# Design review: a minibinder against a RelE/ParE family toxin

The starting design is a 94-residue minibinder against a type II toxin-antitoxin system RelE/ParE family toxin. Its first helix lies across the target's helical face, and a short strand near its N terminus pairs with a target strand.

Target: MKVVITAEALSDLETIGDYIALDNPARARTFVAQLLDKARGLGDLPQGFPLVPRYEHLGIRRRVQGNYVIFYRADEHQVTVIHILHGARDYEALLFPDA

Starting design: SREVSIELLMIQFEIAPLAYEALKKRIKNKKLRRKIARKKARRAVKRLQKIAQNKKISKEEKMEKYREVLEEGKKEYGLDKEEIEKMLELLKKQ

Predicted complex (target, then binder):
Amino acid sequence: MKVVITAEALSDLETIGDYIALDNPARARTFVAQLLDKARGLGDLPQGFPLVPRYEHLGIRRRVQGNYVIFYRADEHQVTVIHILHGARDYEALLFPDA
Amino acid sequence: SREVSIELLMIQFEIAPLAYEALKKRIKNKKLRRKIARKKARRAVKRLQKIAQNKKISKEEKMEKYREVLEEGKKEYGLDKEEIEKMLELLKKQ
């Protein structure tokens, strides 16, 4: 199944890479590549990870990768990666602004 | 929001560090160097995306045009042959 990245998730990835690259540019490249590989793997298992609790009706799922969480939605045509955020972050305001 | 294929994004994040290293002698400020390197990578990916979205050319013709764009990266930021072939395989899956 096709996997696409929103502009918001692209911005998340750039921020993550920039943060790590302050101290370790090689690790930033490797870690971003790992996140992208995990995101690509969602195309093979689009319903394989849990729905976000309390917001299950919105169909947003999450995959934990290290200290980061990949938030995505899957429909019959594609997986859409919506955000990639540090696991300690309060994601509700970003994912559910109208709540 | 505007969506980007994962394959194009993987290519962008492979090119950006190479562009960063290529700018090392010209741009000493690390923050500015990183911004410019990212911009160069995004430009390369935008060219690839335009080829992908062109409905007037065949898949085989798209693959040749992708190679032309990527071959420019050899001189510009040091892509090697193995990296170009890997990126072409990603573009096939797109």
């Amino acid at each position: 199944m096709k996997v696409v990245i929103t502009a918001e998730a692209l911005s998340d990835l750039e921020t993550i890479g920039d943060y790590i690259a302050l101290d370790n540019p090689a690790r930033a490249r490797t870690f971003v590549a790992q996140l992208l590989d995990k995101a690509r793997g969602l195309g093979d298992l689009p319903q394989g990870f849990p729905l976000v609790p309390r917001y299950e009706h919105l169909g947003i799922r999450r995959r934990v990768q290290g200290n980061y969480v990949i938030f995505y939605r899957a429909d019959e045509h594609q997986v859409t990666v919506i955000h990639i955020l540090h696991g300690a972050r309060d994601y509700e305001a970003l994912l559910f602004p109208d709540a | 929001s505007r969506e980007v294929s994962i394959e194009l994004l993987m290519i962008q994040f492979e090119i950006a560090p190479l562009a960063y290293e290529a700018l090392k002698k010209r741009i000493k400020n690390k923050k500015l160097r990183r911004k410019i390197a990212r911009k160069k990578a995004r430009r390369a990916v935008k060219r690839l995306q335009k080829i992908a979205q062109n409905k007037k050319i065949s898949k085989e013709e798209k693959m040749e045009k992708y190679r032309e764009v990527l071959e420019e990266g050899k001189k510009e930021y040091g892509l090697d042959k193995e990296e170009i072939e890997k990126m072409l395989e990603l573009l096939k899956k797109q």

Binder Val4 and Ile6 make backbone hydrogen bonds to target Ile5 and Val3, respectively. Binder Ile6, Leu9, Met10 and Phe13 cover a largely hydrophobic surface around target Leu36, while arginines on the binder's second helix meet target Glu14 and Asp18. All structures and effects on binding are a prediction model's estimates, plausible but not measured.

Trial 1. Predicted binding strength for F13L seems lower than for the parent sequence, meaning the best design so far. Binder Phe13, on the first helix, rests against target Leu10, Leu13, Glu14, Val32 and Leu36. Leucine may fill that space less well, but the variant cannot be placed reliably, so its contacts are unknown. Phenylalanine stays.

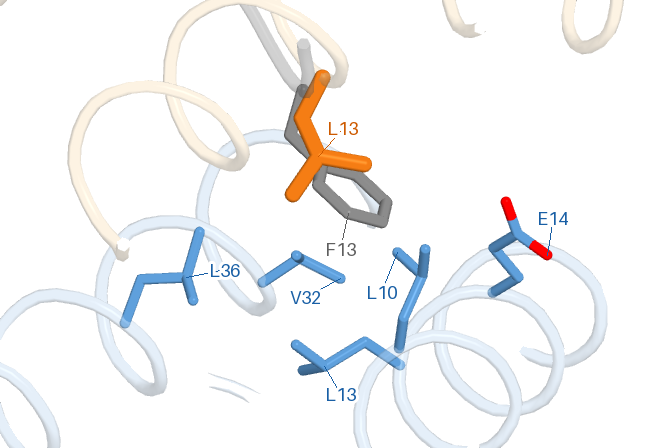
F13L beside target Leu10, Leu13, Glu14, Val32 and Leu36, with the old side chain gray, the new one orange and target residues blue. These views use one predicted model apiece and draw its polar contacts as dashes; a bond that most other predictions lack is treated as absent in the text.

Trial 2. Modelling places I6L far below the parent sequence. Binder Ile6, early in the first helix, fits among target Val3, Ile5, Leu36 and Arg40. Leucine gives no dependable binding mode. The two side chains are the same size, which suggests that shape matters here. The swap is dropped.

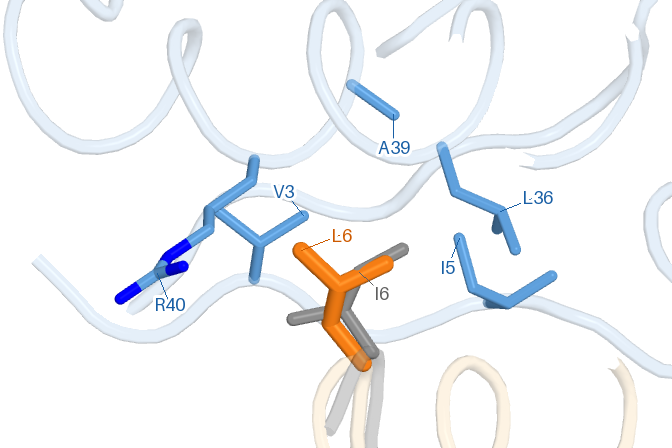
I6L with target Val3, Ile5, Leu36, Ala39 and Arg40.

Trial 3. Predicted affinity for P17F goes up sharply. Binder Pro17 contacts only target Arg29, whereas phenylalanine also reaches Ala28 and Val32. Elsewhere, binder Glu83 gains a salt bridge to target Arg29, and binder Arg38 a hydrogen bond to the backbone of target Glu14. The ring probably buries more surface, and removing proline may also steady the first helix. This variant becomes the parent sequence.

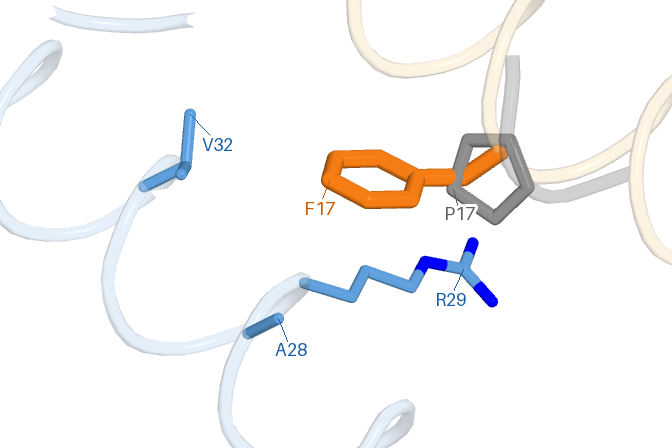
P17F with target Ala28, Arg29 and Val32.

Trial 4. E83P is expected to disfavor complex formation. Binder Glu83, on the fourth helix, pairs with target Arg29, while proline makes no lasting contact. The lost charge pair and strain in the helix could both contribute. Glutamate is retained.

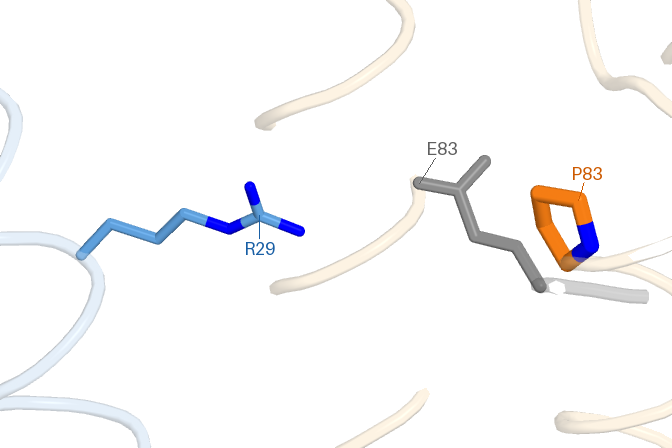
E83P with target Arg29.

Trial 5. Computed binding strength for Q12K seems about level with the parent sequence. Binder Gln12 now only grazes target Leu10, and lysine forms salt bridges with target Glu14 and Asp18. The binder shifts, however, and its Ser1 and Glu3 lose contacts along the target's N-terminal stretch, perhaps cancelling the gain. The swap is not kept.

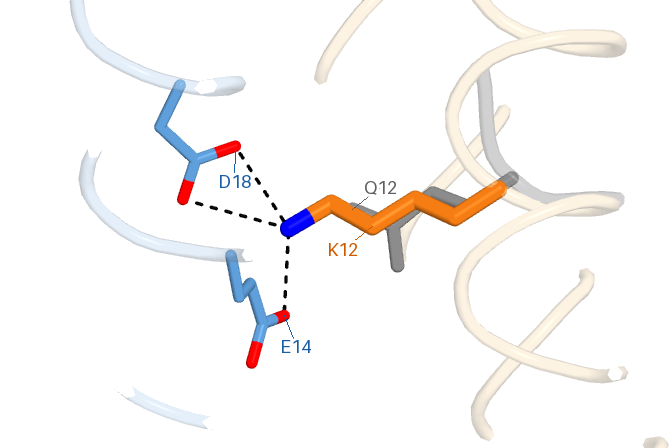
Q12K with target Glu14 and Asp18, the old binder laid onto the new pose.

Trial 6. The prediction puts V4S far below the parent sequence. Binder Val4 pairs backbone to backbone with target Ile5. Serine holds no steady contact, the binder moves, and its neighboring Glu3 lets go of target Val4 and Gln78. Serine has the same backbone groups, so the likely cause is the loss of valine's strong preference for a strand conformation. Valine stays.

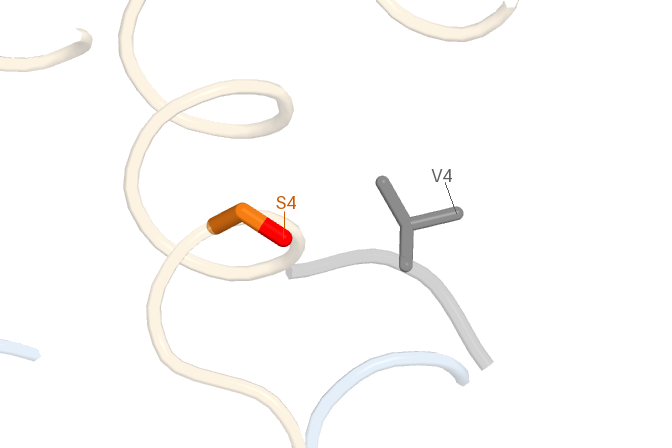
V4S, with the old binder laid onto the new pose.

Trial 7. Predicted affinity for I6M stays about the same. Methionine keeps target Val3 and Arg40 and adds Ala39, but gives up Ile5, Leu36 and the backbone bond to Val3. A new salt bridge from binder Glu7 to target Arg40 may compensate, and flexible methionine may adapt where leucine cannot. The parent sequence keeps isoleucine.

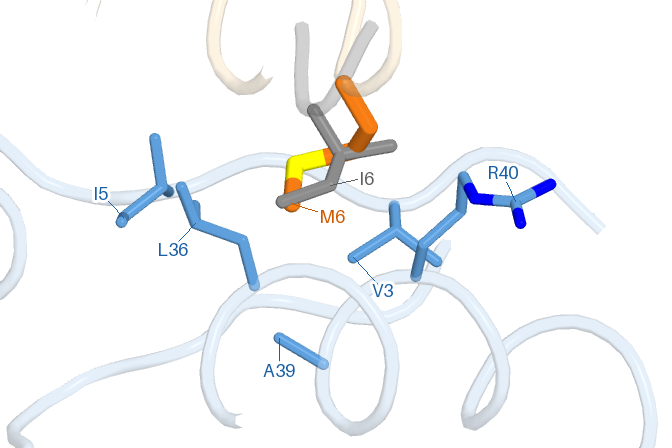
I6M with target Val3, Ile5, Leu36, Ala39 and Arg40.

Trial 8. R38K is predicted to leave complex formation essentially unaffected. Binder Arg38, on the second helix, lies against target Glu14, bonds to its backbone and forms a salt bridge with target Asp18. Lysine preserves only the salt bridge, suggesting that a long, positive side chain is the main requirement. Arginine stays.

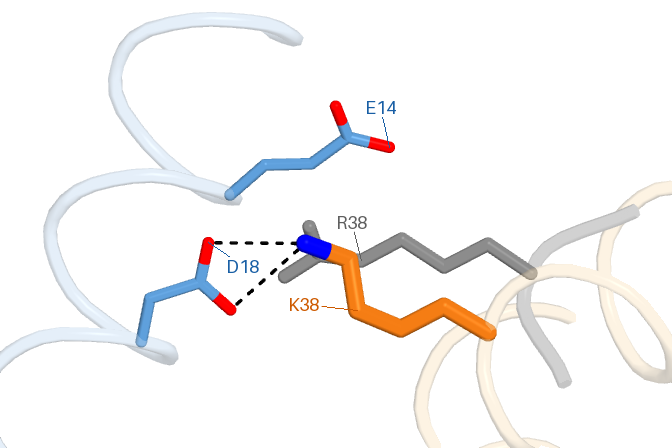
R38K with target Glu14 and Asp18.

Trial 9. Modelled binding strength for R38V seems far lower than for the parent sequence. No reliable placement emerges. Short, neutral valine cannot replace the salt bridge to target Asp18 that both arginine and lysine make, which plausibly explains the loss. The swap is dropped.

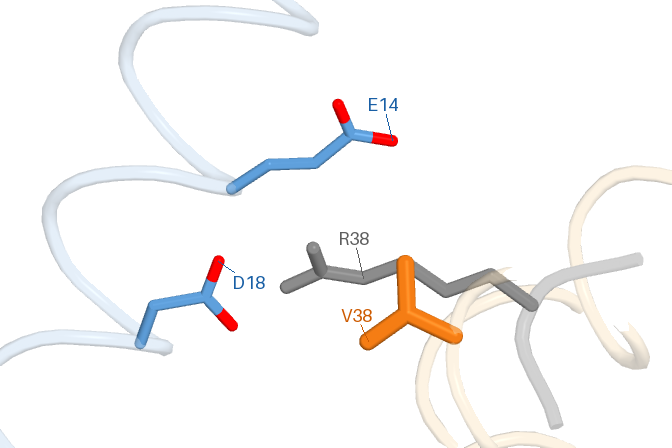
R38V with target Glu14 and Asp18.

Trial 10. Modelling ranks F13V below the parent sequence. Valine still touches target Val32 and Leu36 but loses the ring's contacts with target Leu10, Leu13 and Glu14. It appears too short to span the two target helices, and phenylalanine is retained.

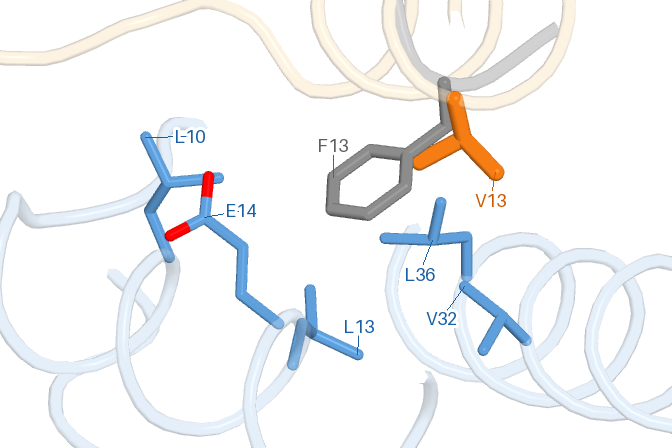
F13V with target Leu10, Leu13, Glu14, Val32 and Leu36.

Trial 11. Predicted affinity for F17S falls steeply. The ring's packing against target Ala28, Arg29 and Val32 disappears, and the binder adopts a different pose in which serine merely brushes target Pro25 and Ala26. A small polar group seems unable to anchor this part of the helix. The swap is not kept.

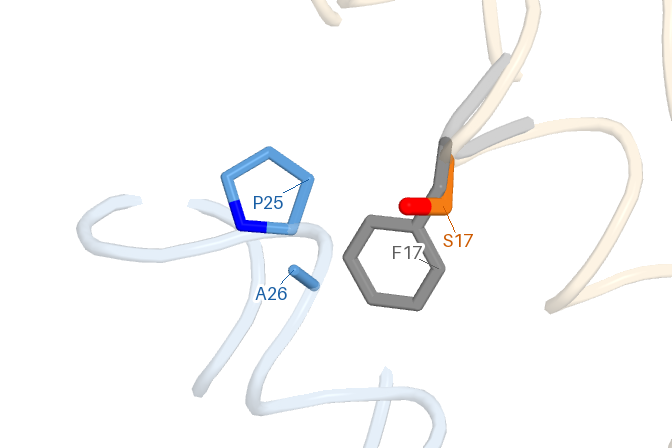
F17S with target Pro25 and Ala26, the old binder laid onto the new pose.

Trial 12. K93E is expected to favor complex formation. Binder Lys93, on the fourth helix, puts a positive charge near target Arg40. Glutamate replaces that likely repulsion with a salt bridge, and binder Glu7 also engages the same arginine. The parent sequence is now P17F/K93E.

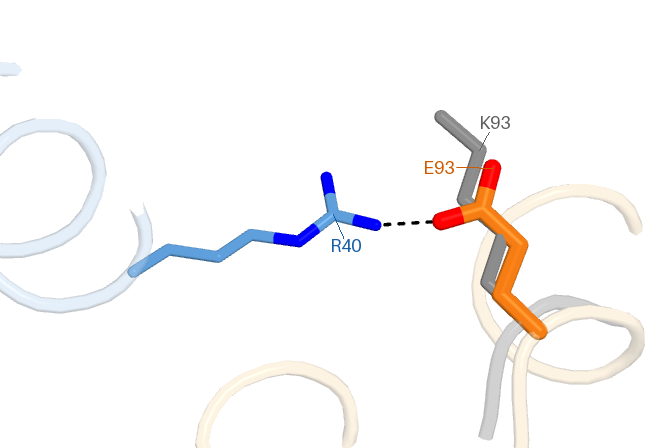
K93E with target Arg40.

Trial 13. Computed binding strength for F17A seems much lower than for the parent sequence. Binder Phe17 rests on target Arg29 in this background, while alanine meets target Pro25. The binder shifts, and its Val4 loses the pairing with target Ile5. Since alanine is a good helix former, phenylalanine's benefit probably depends on its bulk and goes beyond removing proline. Phenylalanine stays.

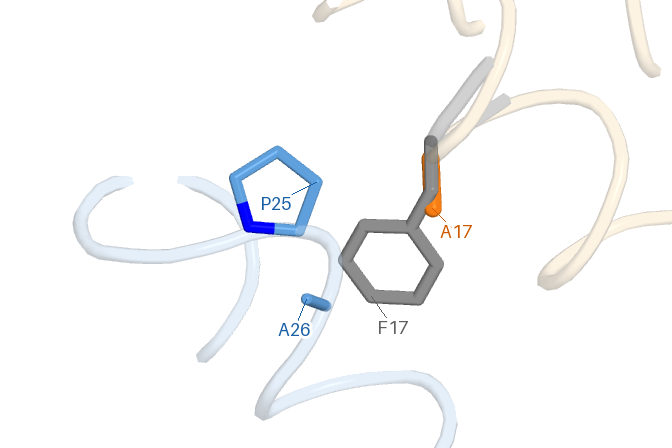
F17A with target Pro25 and Ala26, the old binder laid onto the new pose.

Trial 14. The prediction places L9V above the parent sequence. Binder Leu9, on the first helix, touches target Ile5, Leu10 and Leu36, and valine keeps only Ile5 and Leu36. The contacts do not explain the gain, though a smaller side chain might ease crowding. The parent sequence becomes L9V/P17F/K93E.

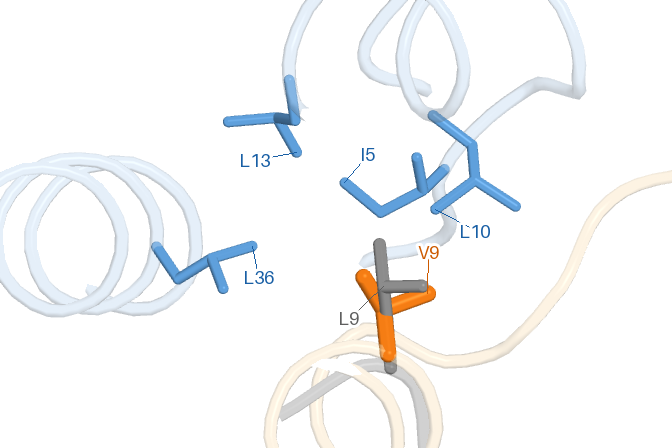
L9V with target Ile5, Leu10, Leu13 and Leu36.

Trial 15. Predicted affinity for F13L, on this parent sequence, stays about the same. Of the ring's partners, leucine retains only target Leu10 and Leu13. Binder Arg34 gains packing against target Asp18, and binder Arg38 a salt bridge to target Glu14, which may offset the loss. The contrast with trial 1 suggests that the background matters, though no variant isolates which intervening swap is responsible. Phenylalanine is retained.

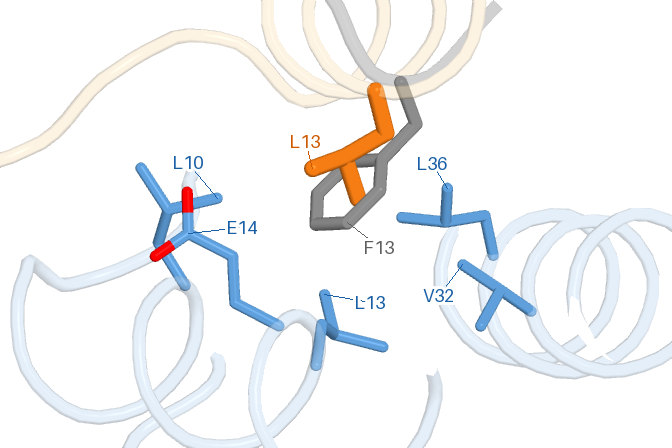
F13L with target Leu10, Leu13, Glu14, Val32 and Leu36.

Trial 16. S1E is expected to make little difference to complex formation. Binder Ser1 hydrogen-bonds to target Glu8, whereas glutamate finds no stable partner. A bond at a presumably mobile chain end seems to contribute little. Serine stays.

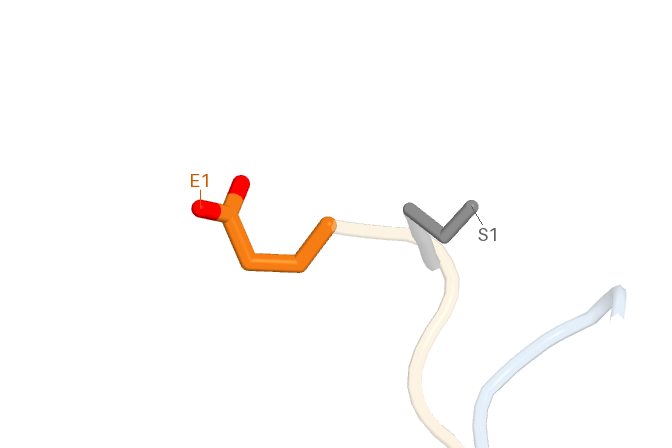
S1E, with the old binder laid onto the new pose.

The best design of the series is L9V/P17F/K93E. It is predicted to bind far better than the start, and its interface is modelled with confidence.

Final design: SREVSIELVMIQFEIAFLAYEALKKRIKNKKLRRKIARKKARRAVKRLQKIAQNKKISKEEKMEKYREVLEEGKKEYGLDKEEIEKMLELLKEQ

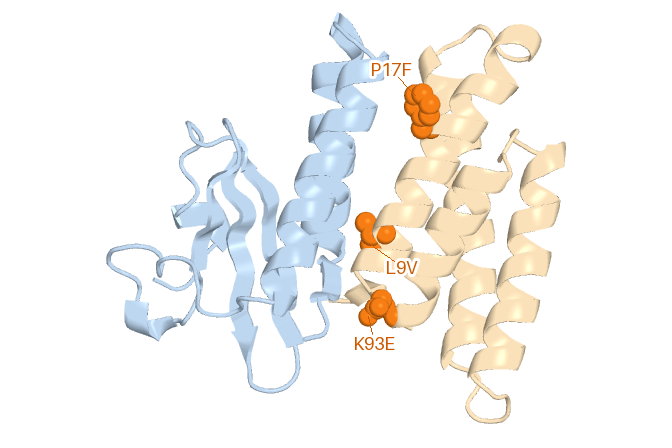
The final complex, with the target pale blue, the binder pale orange and the side chains changed by L9V/P17F/K93E as orange spheres.

Against this target, the predictions favor a paired strand followed by a closely fitted hydrophobic helix face. On the binder, that means strand-forming valine at position 4, isoleucine or methionine at 6, and valine over leucine at 9. Phenylalanine is the most dependable choice at 13, where leucine matches it in only one background. Position 17 favors a large side chain such as phenylalanine against target Arg29.

Around that core, the predictions favor complementary charges: arginine or lysine at binder position 38 for target Asp18, glutamate at 83 for target Arg29, and glutamate at 93 near target Arg40. In the final model it is binder Glu7 that pairs with that arginine, so binder Glu93 may help mainly by removing repulsion. Added salt bridges alone, as with Q12K, need not bring a gain.

The binder substitutions most to be avoided, by predicted cost, are serine at 4, leucine at 6, small residues at 17 and valine at 38, followed by valine at 13 and proline at 83.